Interviewer: The target is Hydrophobic W protein from Eubacterium aggregans.

Target sequence: MDSQGYDIGVEYKTHVENIGWQDVKSNEELSGTFGQSLRLEAIQISLTGADADKYDIYYQVHAQNYGWLGWGKNGESAGTEGFGYRLEAIKIVVVPKGSDAPAIDSTLLPFYKK

Starting minibinder: MKLYKIIKLLILIILYALGDADDDDDYDVSGLDALTMPESPTSAEIEAYRDDDGDLVVKIYFEDDNGKKFYKTYKFKKK

Predicted starting complex, target first:
């Protein structure tokens, strides 16, 4: 018995300073039991499920020392890697597929790797 | 499709990503179950940041099928 009307979820990966990219996490792991002191530097966010292709997800982060970076999209990296710069803030926008991208409000790339 | 489902999930990701994750009890998330929004938002924008008190502020902007815009702010207190 399977109620399929609204099958959408989210997956994400995070980059932790000095450790690297973590395993992909999903909906069920959002209740999170990992109470470690982690400096998260970057994130990748994707929509999942049968209805995921009806939307785009955009996100940009405020990285320590960089300020607001540009917009990442649909699983692209946002933030930094190798600098030790913490994620300080985030904006996430979900719109129907084919909608205009969010207004450009930063001249920086969405992601910088040292 | 109902965007409200993924908005709740995105807020949980934000709490993980921006929170002080050295302890499971750092933020009071009891208000998350009371999160409400229009049944059929066509788009959503979420801003989140840590304020001067260390609390997580989440601002949510919605737009419905008629182009009507809604705004809600939630604060998750640091314990």

Designer: All structures and effects on binding here are computed predictions, not measurements.

Interviewer: The first step is L9R+I13L+D22E. Binder Leu9 touches target Val10 and Asn27, Ile13 touches target Val10 and Tyr12, and Asp22 meets target Ser37. Does predicted binding improve, suffer or hold?

Designer: It is expected to hold, so the parent stays. Arg9 keeps only Asn27, Leu13 trades Val10 for target Ile43 and Ile45, and Glu22 moves to target Gly35. Gains may offset losses.

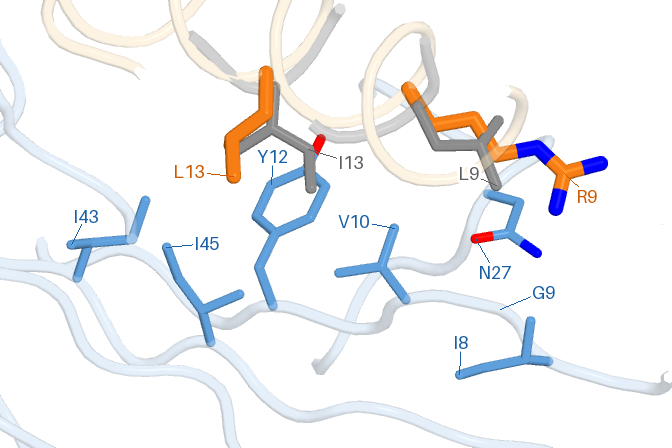
I13L and L9R near target Val10, Tyr12 and Asn27, with old side chains gray, new ones orange and target residues blue. Only one of the repeated predictions is pictured each time, with dashes for its possible hydrogen bonds; the description keeps to bonds found in a majority of the models.

Interviewer: Rate K5A+I14F+D24N+I46V. Binder Ile14 lies against target Ile90 and Ile92, Ile46 shares a backbone hydrogen bond with Ile92, and Lys5 and Asp24 only graze the target.

Designer: Harmful, by prediction. Val46 keeps the bond, but Phe14 trades Ile92 for target Ala89, and binder Tyr16 leaves target Tyr12 and Thr14. The bulky ring may shift the binder's first helix.

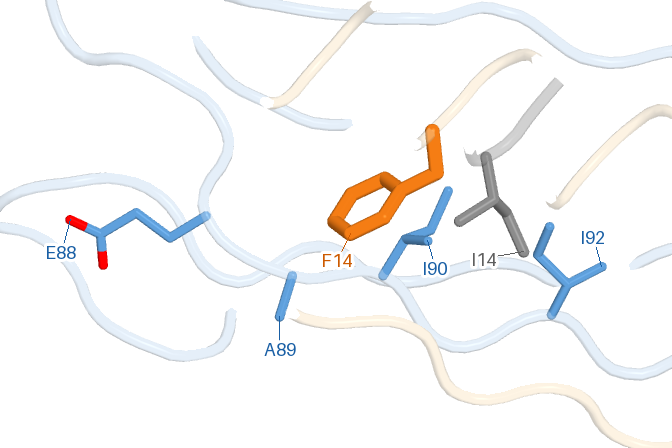
I14F beside target Ala89, Ile90 and Ile92.

Interviewer: How does D23E+I46L+E47R look? Binder Asp23 has no lasting contact, Ile46 pairs with target Ile92, and Glu47 rests on target Lys91.

Designer: Unremarkable, with predicted binding unchanged. Leu46 keeps the backbone bond, and Arg47 stays against Lys91 despite their like charges, suggesting that charge matters little there.

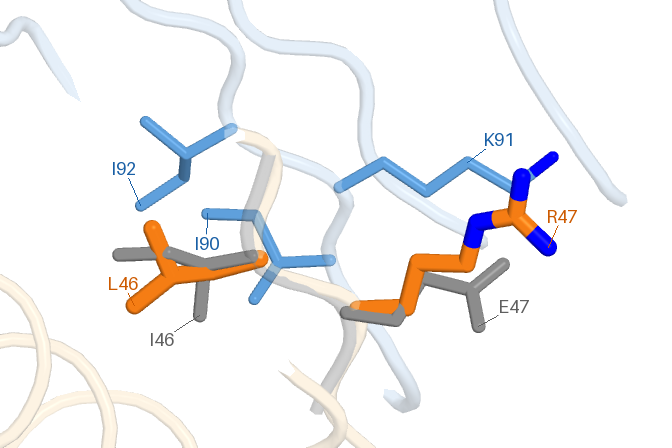
I46L and E47R with target Ile90, Lys91 and Ile92.

Interviewer: Which way does binding move with I6V+E45K+E47M? Binder Ile6 touches target Ile8 and Gly9, while Glu45 and Glu47 touch target Val93 and Lys91, respectively.

Designer: Nowhere; the prediction stays flat. Val6 sits against target Ile8 and Val10, and both strand positions keep their partners, probably because their hydrocarbon stems do the packing.

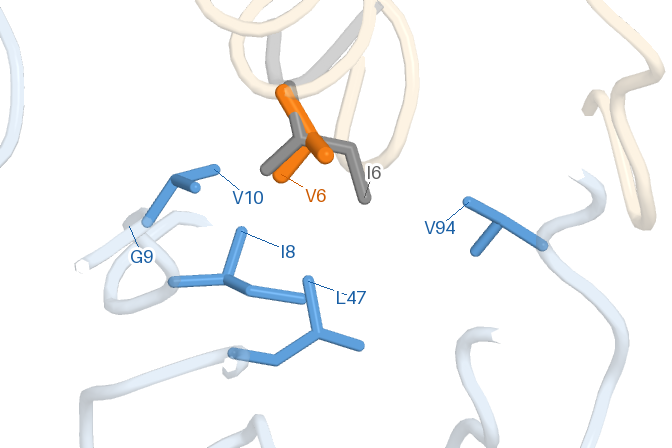
I6V near target Ile8, Gly9 and Val10.

Interviewer: Is binding worse or better with K2M+K5G+L10Y+S43D? Binder Lys2 touches target Tyr6, Lys5 brushes target Ile8, Leu10 nestles among target Val10, Ile57 and Ile92, and Ser43 meets target Val95.

Designer: Far worse, as modelled. Tyr10 loses both isoleucines, and Asp43 hardly reaches Val95. Tyrosine may fit this aliphatic patch poorly, and glycine can loosen a helix, but the effects can't be separated.

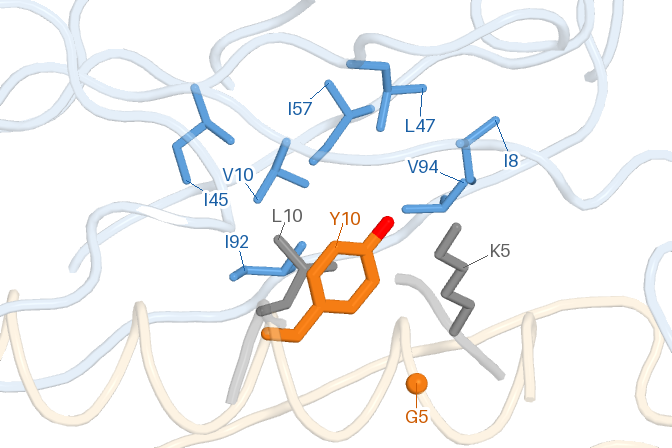
L10Y and K5G with target Ile8, Val10, Ile57 and Ile92.

Interviewer: Is K5I+L10M+E45N+E47D an upgrade? It replaces binder Lys5 near target Ile8, Leu10 in that patch, and the glutamates on target Val93 and Lys91.

Designer: No, a predicted downgrade. Met10 keeps leucine's partners and adds target Ile45, though binder Leu3 leaves target Tyr55. The contacts explain little; asparagine and aspartate may be poor at holding the strand's shape.

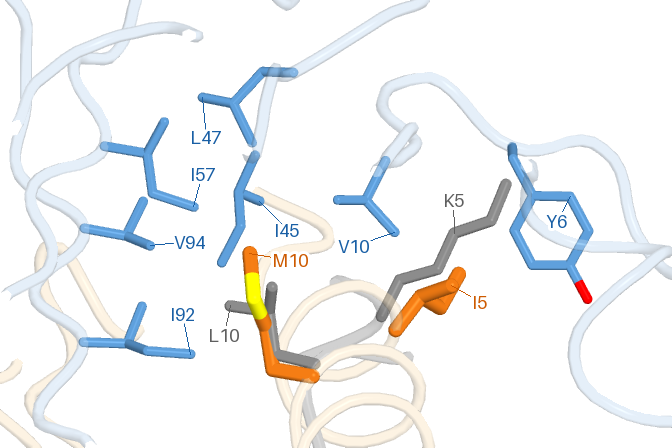
L10M and K5I with target Tyr6, Val10, Ile45 and Ile92.

Interviewer: Estimate the effect of L10R+I13H+L18A+S43D. Binder Leu10 and Ile13 flank target Val10, Leu18 covers target Leu87, Glu88 and Ala89, and Ser43 touches target Val95.

Designer: It is predicted to impair binding severely, and no reliable bound arrangement emerges. Putting charged and polar groups against a greasy surface while shortening Leu18 plausibly undoes the helix's grip.

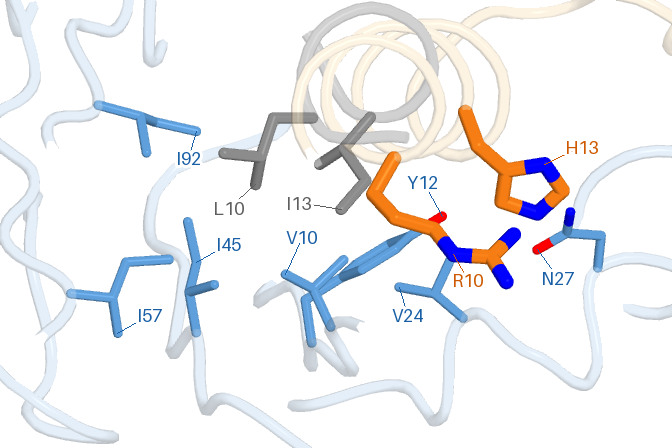
I13H and L10R with target Val10, Tyr12, Ile57 and Ile92.

Interviewer: Rate L9Y+L18Y+I46D+R50Y. Binder Leu9 touches target Val10 and Asn27, Leu18 covers target Leu87 through Ala89, Ile46 pairs with target Ile92, and Arg50 sits near the like-charged target Arg86.

Designer: Very harmful, by prediction, with the binder's placement too uncertain to read contacts. Asp46 could disrupt the strand, or Tyr18 could crowd its site. Removing the repulsion doesn't rescue the set.

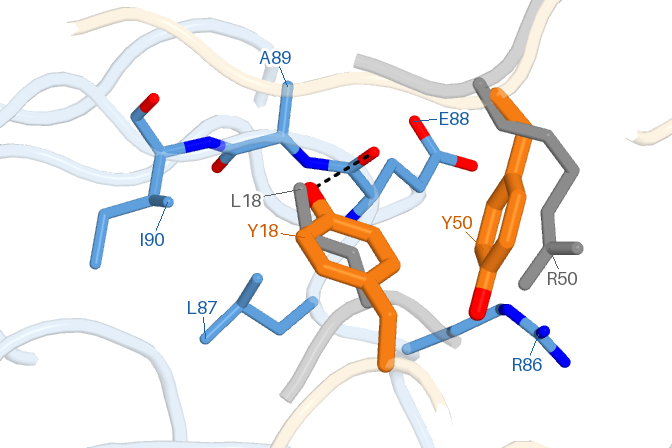
L18Y and R50Y with target Arg86, Leu87, Glu88 and Ala89.

Interviewer: How does A17D+A21E+D22N+R50N look? Binder Ala17 skims target Leu40 and Ile43, Ala21 skims target Phe34, Asp22 touches target Ser37, and Arg50 neighbors target Arg86.

Designer: Poor; predicted binding deteriorates. Asp17 hydrogen-bonds to target Tyr12 and forms a salt bridge with target Lys25, and Glu21 forms one with Arg86. But binder Ile14 and Tyr16 lose packing, which the polar gains apparently can't repay.

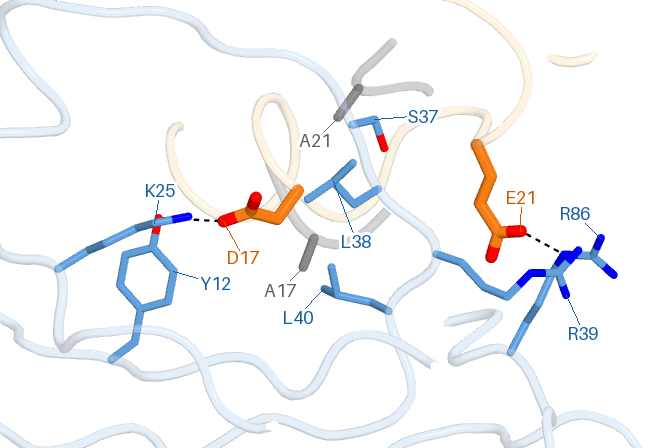
A17D and A21E with target Tyr12, Lys25, Leu40 and Arg86.

Interviewer: Which direction does K5R+Y16R+A44V take binding? Binder Lys5 brushes target Ile8, Tyr16 lies on target Tyr12, Thr14 and Leu40, and Ala44 bonds to the backbone of target Val94.

Designer: Upward, in the prediction, so this becomes the parent. Arg5 has no lasting contact and Arg16 only light ones, while Val44 keeps the bond and adds packing on Val94. Valine suits strands and may be responsible, though it isn't tested alone.

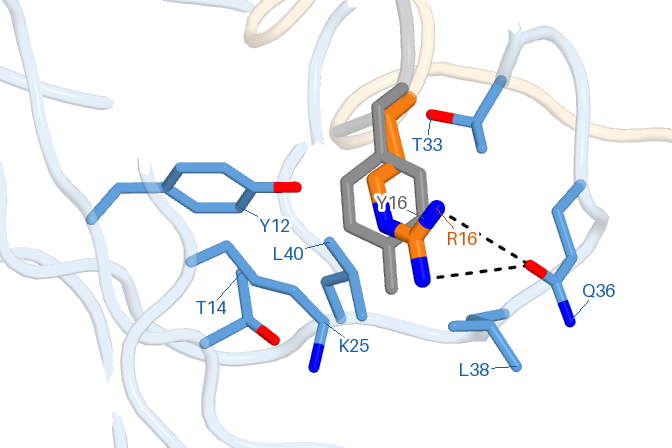
Y16R near target Tyr12, Thr14, Thr33 and Leu40.

Interviewer: Is L9N+A17V+D23F+D24Q worse or better than this parent? Binder Leu9 touches target Val10, Asn27 and Leu30, Ala17 grazes target Leu40, Ile43 and Leu87, and the aspartates make little or no contact.

Designer: Neither; predicted binding is unchanged. Asn9 loses Leu30, but Phe23 picks it up, and Val17 settles on Leu40 and Leu87. These may balance out.

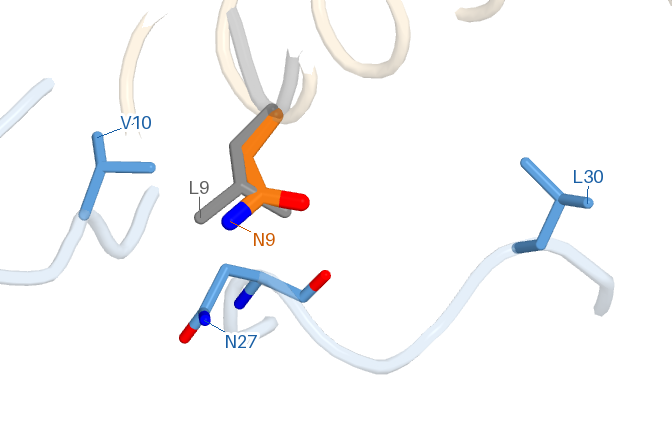
L9N with target Val10, Asn27 and Leu30.

Interviewer: Is K2S+A17M+Y27F an upgrade? Binder Lys2 touches target Tyr6, Ala17 borders the hydrophobic hollow by target Leu40, and Tyr27 has no steady partner.

Designer: No, more of a predicted sidegrade. Ser2 keeps Tyr6, and Met17 reaches target Leu40, Ile43, Leu87 and Ile90. The extra packing brings no evident gain, perhaps because immobilizing a flexible methionine has a cost.

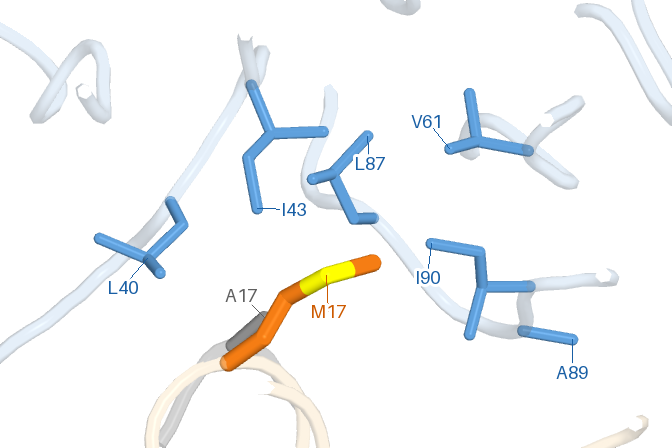
A17M among target Leu40, Ile43, Leu87 and Ile90.

Interviewer: Estimate what L10I+L18P+A48H does. Binder Leu10 touches target Val10, Ile57 and Ile92, Leu18 covers target Leu87 through Ala89, and Ala48 pairs with target Ile90.

Designer: It is expected to impair binding. His48 still bonds to Ile90's backbone, but Ile10 keeps only Ile92, and Pro18 merely brushes Leu87. Thinner packing at both leucine sites is a plausible cause.

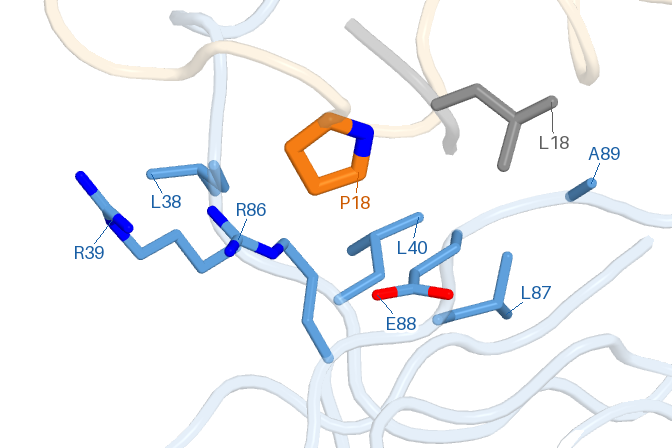
L18P near target Leu87, Glu88 and Ala89.

Interviewer: Rate A21L+D22E+A48E. Binder Ala21 and Asp22 skim the target loop around Ser37, and Ala48 pairs with target Ile90.

Designer: Harmful, as modelled. Leu21 gains packing on target Ser37 and Leu38, Glu22 touches the loop lightly, and Glu48 lies on target Ala89 and Ile90, still bonded to the latter's backbone. Nothing in these contacts accounts for the drop.

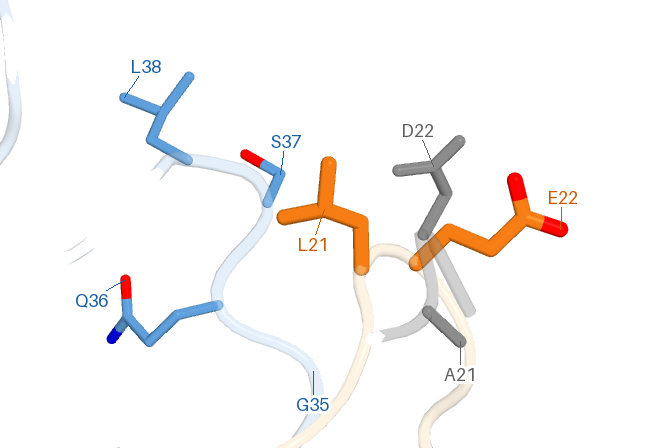
A21L and D22E along target Gly35, Gln36, Ser37 and Leu38.

Interviewer: How does M1V+L9W+S43W+V44L look? Binder Met1 touches target Tyr6 and Tyr55, Leu9 touches target Val10, Asn27 and Leu30, and Ser43 and Val44 meet target Val95 and Val94.

Designer: Unremarkable; modelled binding holds steady. Val1 loses Tyr6, Trp9 trades Leu30 for target Gly9, and Trp43 and Leu44 keep their partners. Positions 9 and 43 seem to have room for bulk without profiting from it.

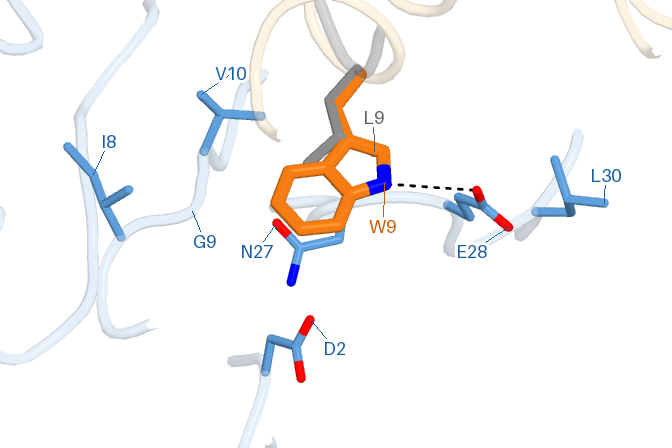
L9W beside target Gly9, Val10, Asn27 and Leu30.

Interviewer: Where does binding go with M1L+R5N+E45A? Binder Met1 has a backbone hydrogen bond to target Tyr6 and touches target Tyr55, Arg5 has no steady partner, and Glu45 rests on target Lys91 and Val93.

Designer: It stays flat in the prediction. Leu1 keeps only packing on Tyr6, and Ala45 scarcely reaches the target, so the lost contacts look dispensable.

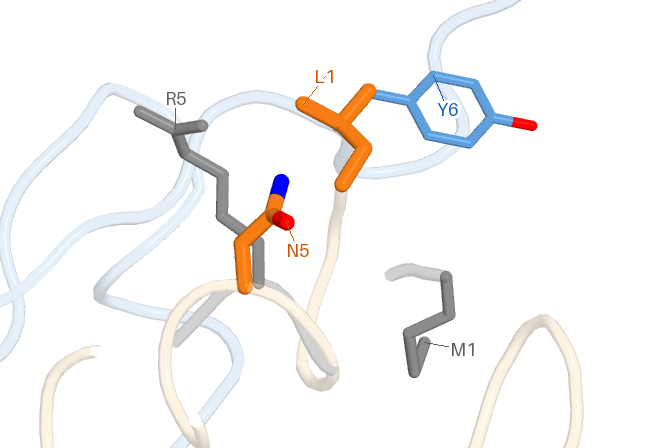
M1L and R5N near target Tyr6, with the old binder laid onto the new pose.

Interviewer: Worse or better with L3N+L9V+A21Q+D24N? Binder Leu3 touches target Tyr55, Leu9 touches target Val10, Asn27 and Leu30, Ala21 skims the target's Ser37 loop, and Asp24 has no lasting contact.

Designer: Worse, as computed. Asn3 moves to target Tyr6, Val9 keeps only Val10, and binder Ile6 loses target Gly9 and Val94. The start of the helix may sit less snugly.

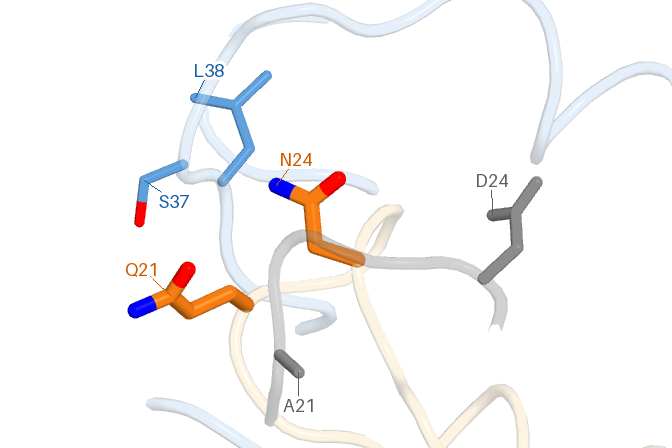
A21Q and D24N near target Ser37 and Leu38, with the old binder laid onto the new pose.

Interviewer: Is I6L+A21F+D24L+I46S an upgrade? Binder Ile6 touches target Ile8, Gly9, Val10 and Val94, Ile46 pairs with target Ile92, and Ala21 and Asp24 contribute little contact.

Designer: No, a large predicted downgrade. Leu6 trades Gly9 and Val10 for target Leu47, while Phe21 and Leu24 only graze the target. Ser46 keeps the backbone bond and adds another, but losing a hydrophobic side chain there may undermine the strand.

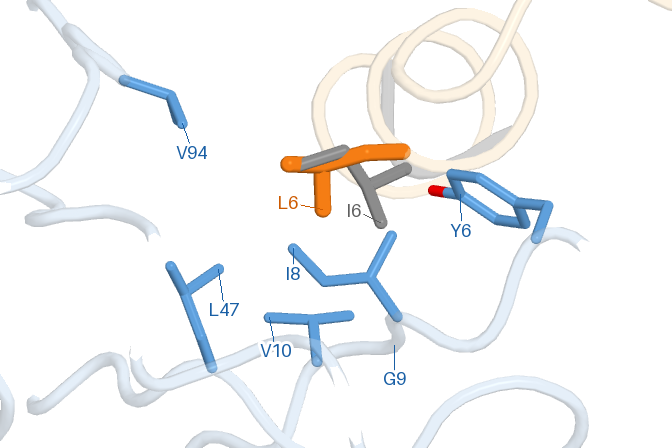
I6L among target Ile8, Val10, Leu47 and Val94.

Interviewer: Estimate the effect of A17I+D28M+V29E+T42V. Binder Ala17 grazes target Leu40, Ile43 and Leu87, Thr42 grazes target Tyr55, Val95 and Pro96, and Asp28 and Val29 have no steady partners.

Designer: It is predicted to improve binding, and it becomes the parent. Ile17 fits against target Leu40, Ile43 and Ile90, and binder Asp24 now meets target Phe34; the other new residues touch little or nothing. Isoleucine is larger than valine and stiffer than methionine, which may suit the hollow, but its share isn't isolated.

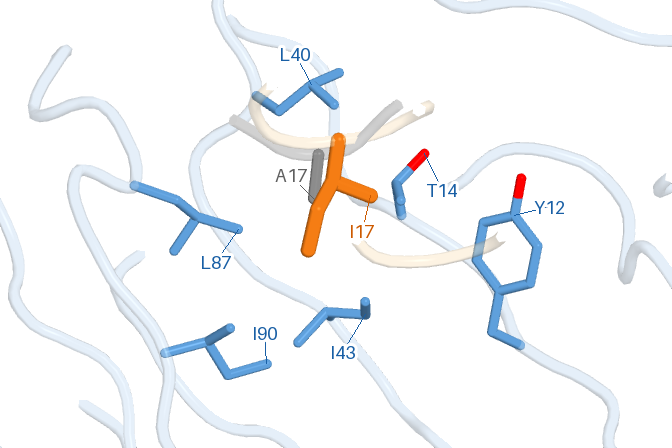
A17I among target Leu40, Ile43, Leu87 and Ile90.

Interviewer: Which design comes out best overall?

Designer: That one, carrying K5R+Y16R+A44V and A17I+D28M+V29E+T42V. It is predicted to bind better than the start, with a confidently modelled interface.

Its sequence is: MKLYRIIKLLILIILRILGDADDDDDYMESGLDALTMPESPVSVEIEAYRDDDGDLVVKIYFEDDNGKKFYKTYKFKKK

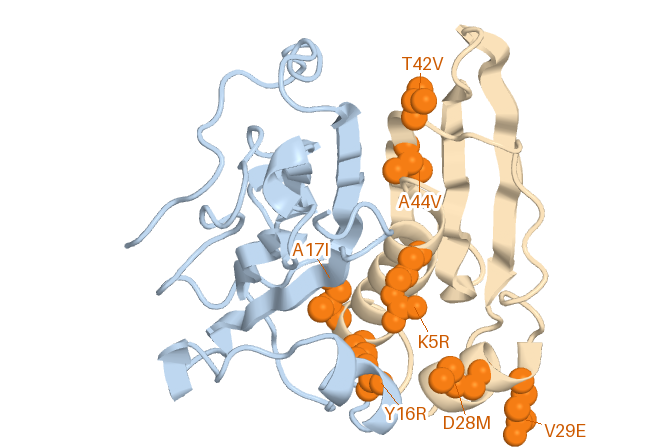
The final complex, target pale blue and binder pale orange, with side chains that differ from the start as orange spheres.

Interviewer: What does this target want from a binder?

Designer: The predictions favor a hydrophobic helix beside a paired strand. On the binder's helix, they favor Ile6 against target Ile8, Leu10 and Ile14 around target Ile92, isoleucine or leucine at 13 by target Tyr12, Ile17 by target Leu40, and Leu18 over target Leu87 through Ala89. In the final model, binder Arg16 also hydrogen-bonds to the backbone of target Leu30 and Thr33.

On the strand, binder positions 44, 46 and 48 pair with target Val94, Ile92 and Ile90. The predictions favor valine or leucine at 44, isoleucine or leucine at 46, and alanine at 48. Positions 9, 45 and 47 accept varied side chains.

They disfavor replacing binder Leu10 or Leu18, enlarging Ala21 or Ala48, putting aspartate at 43 or a polar residue at 46, and trading packing for salt bridges. Since the substitutions all come in groups, each preference remains an inference.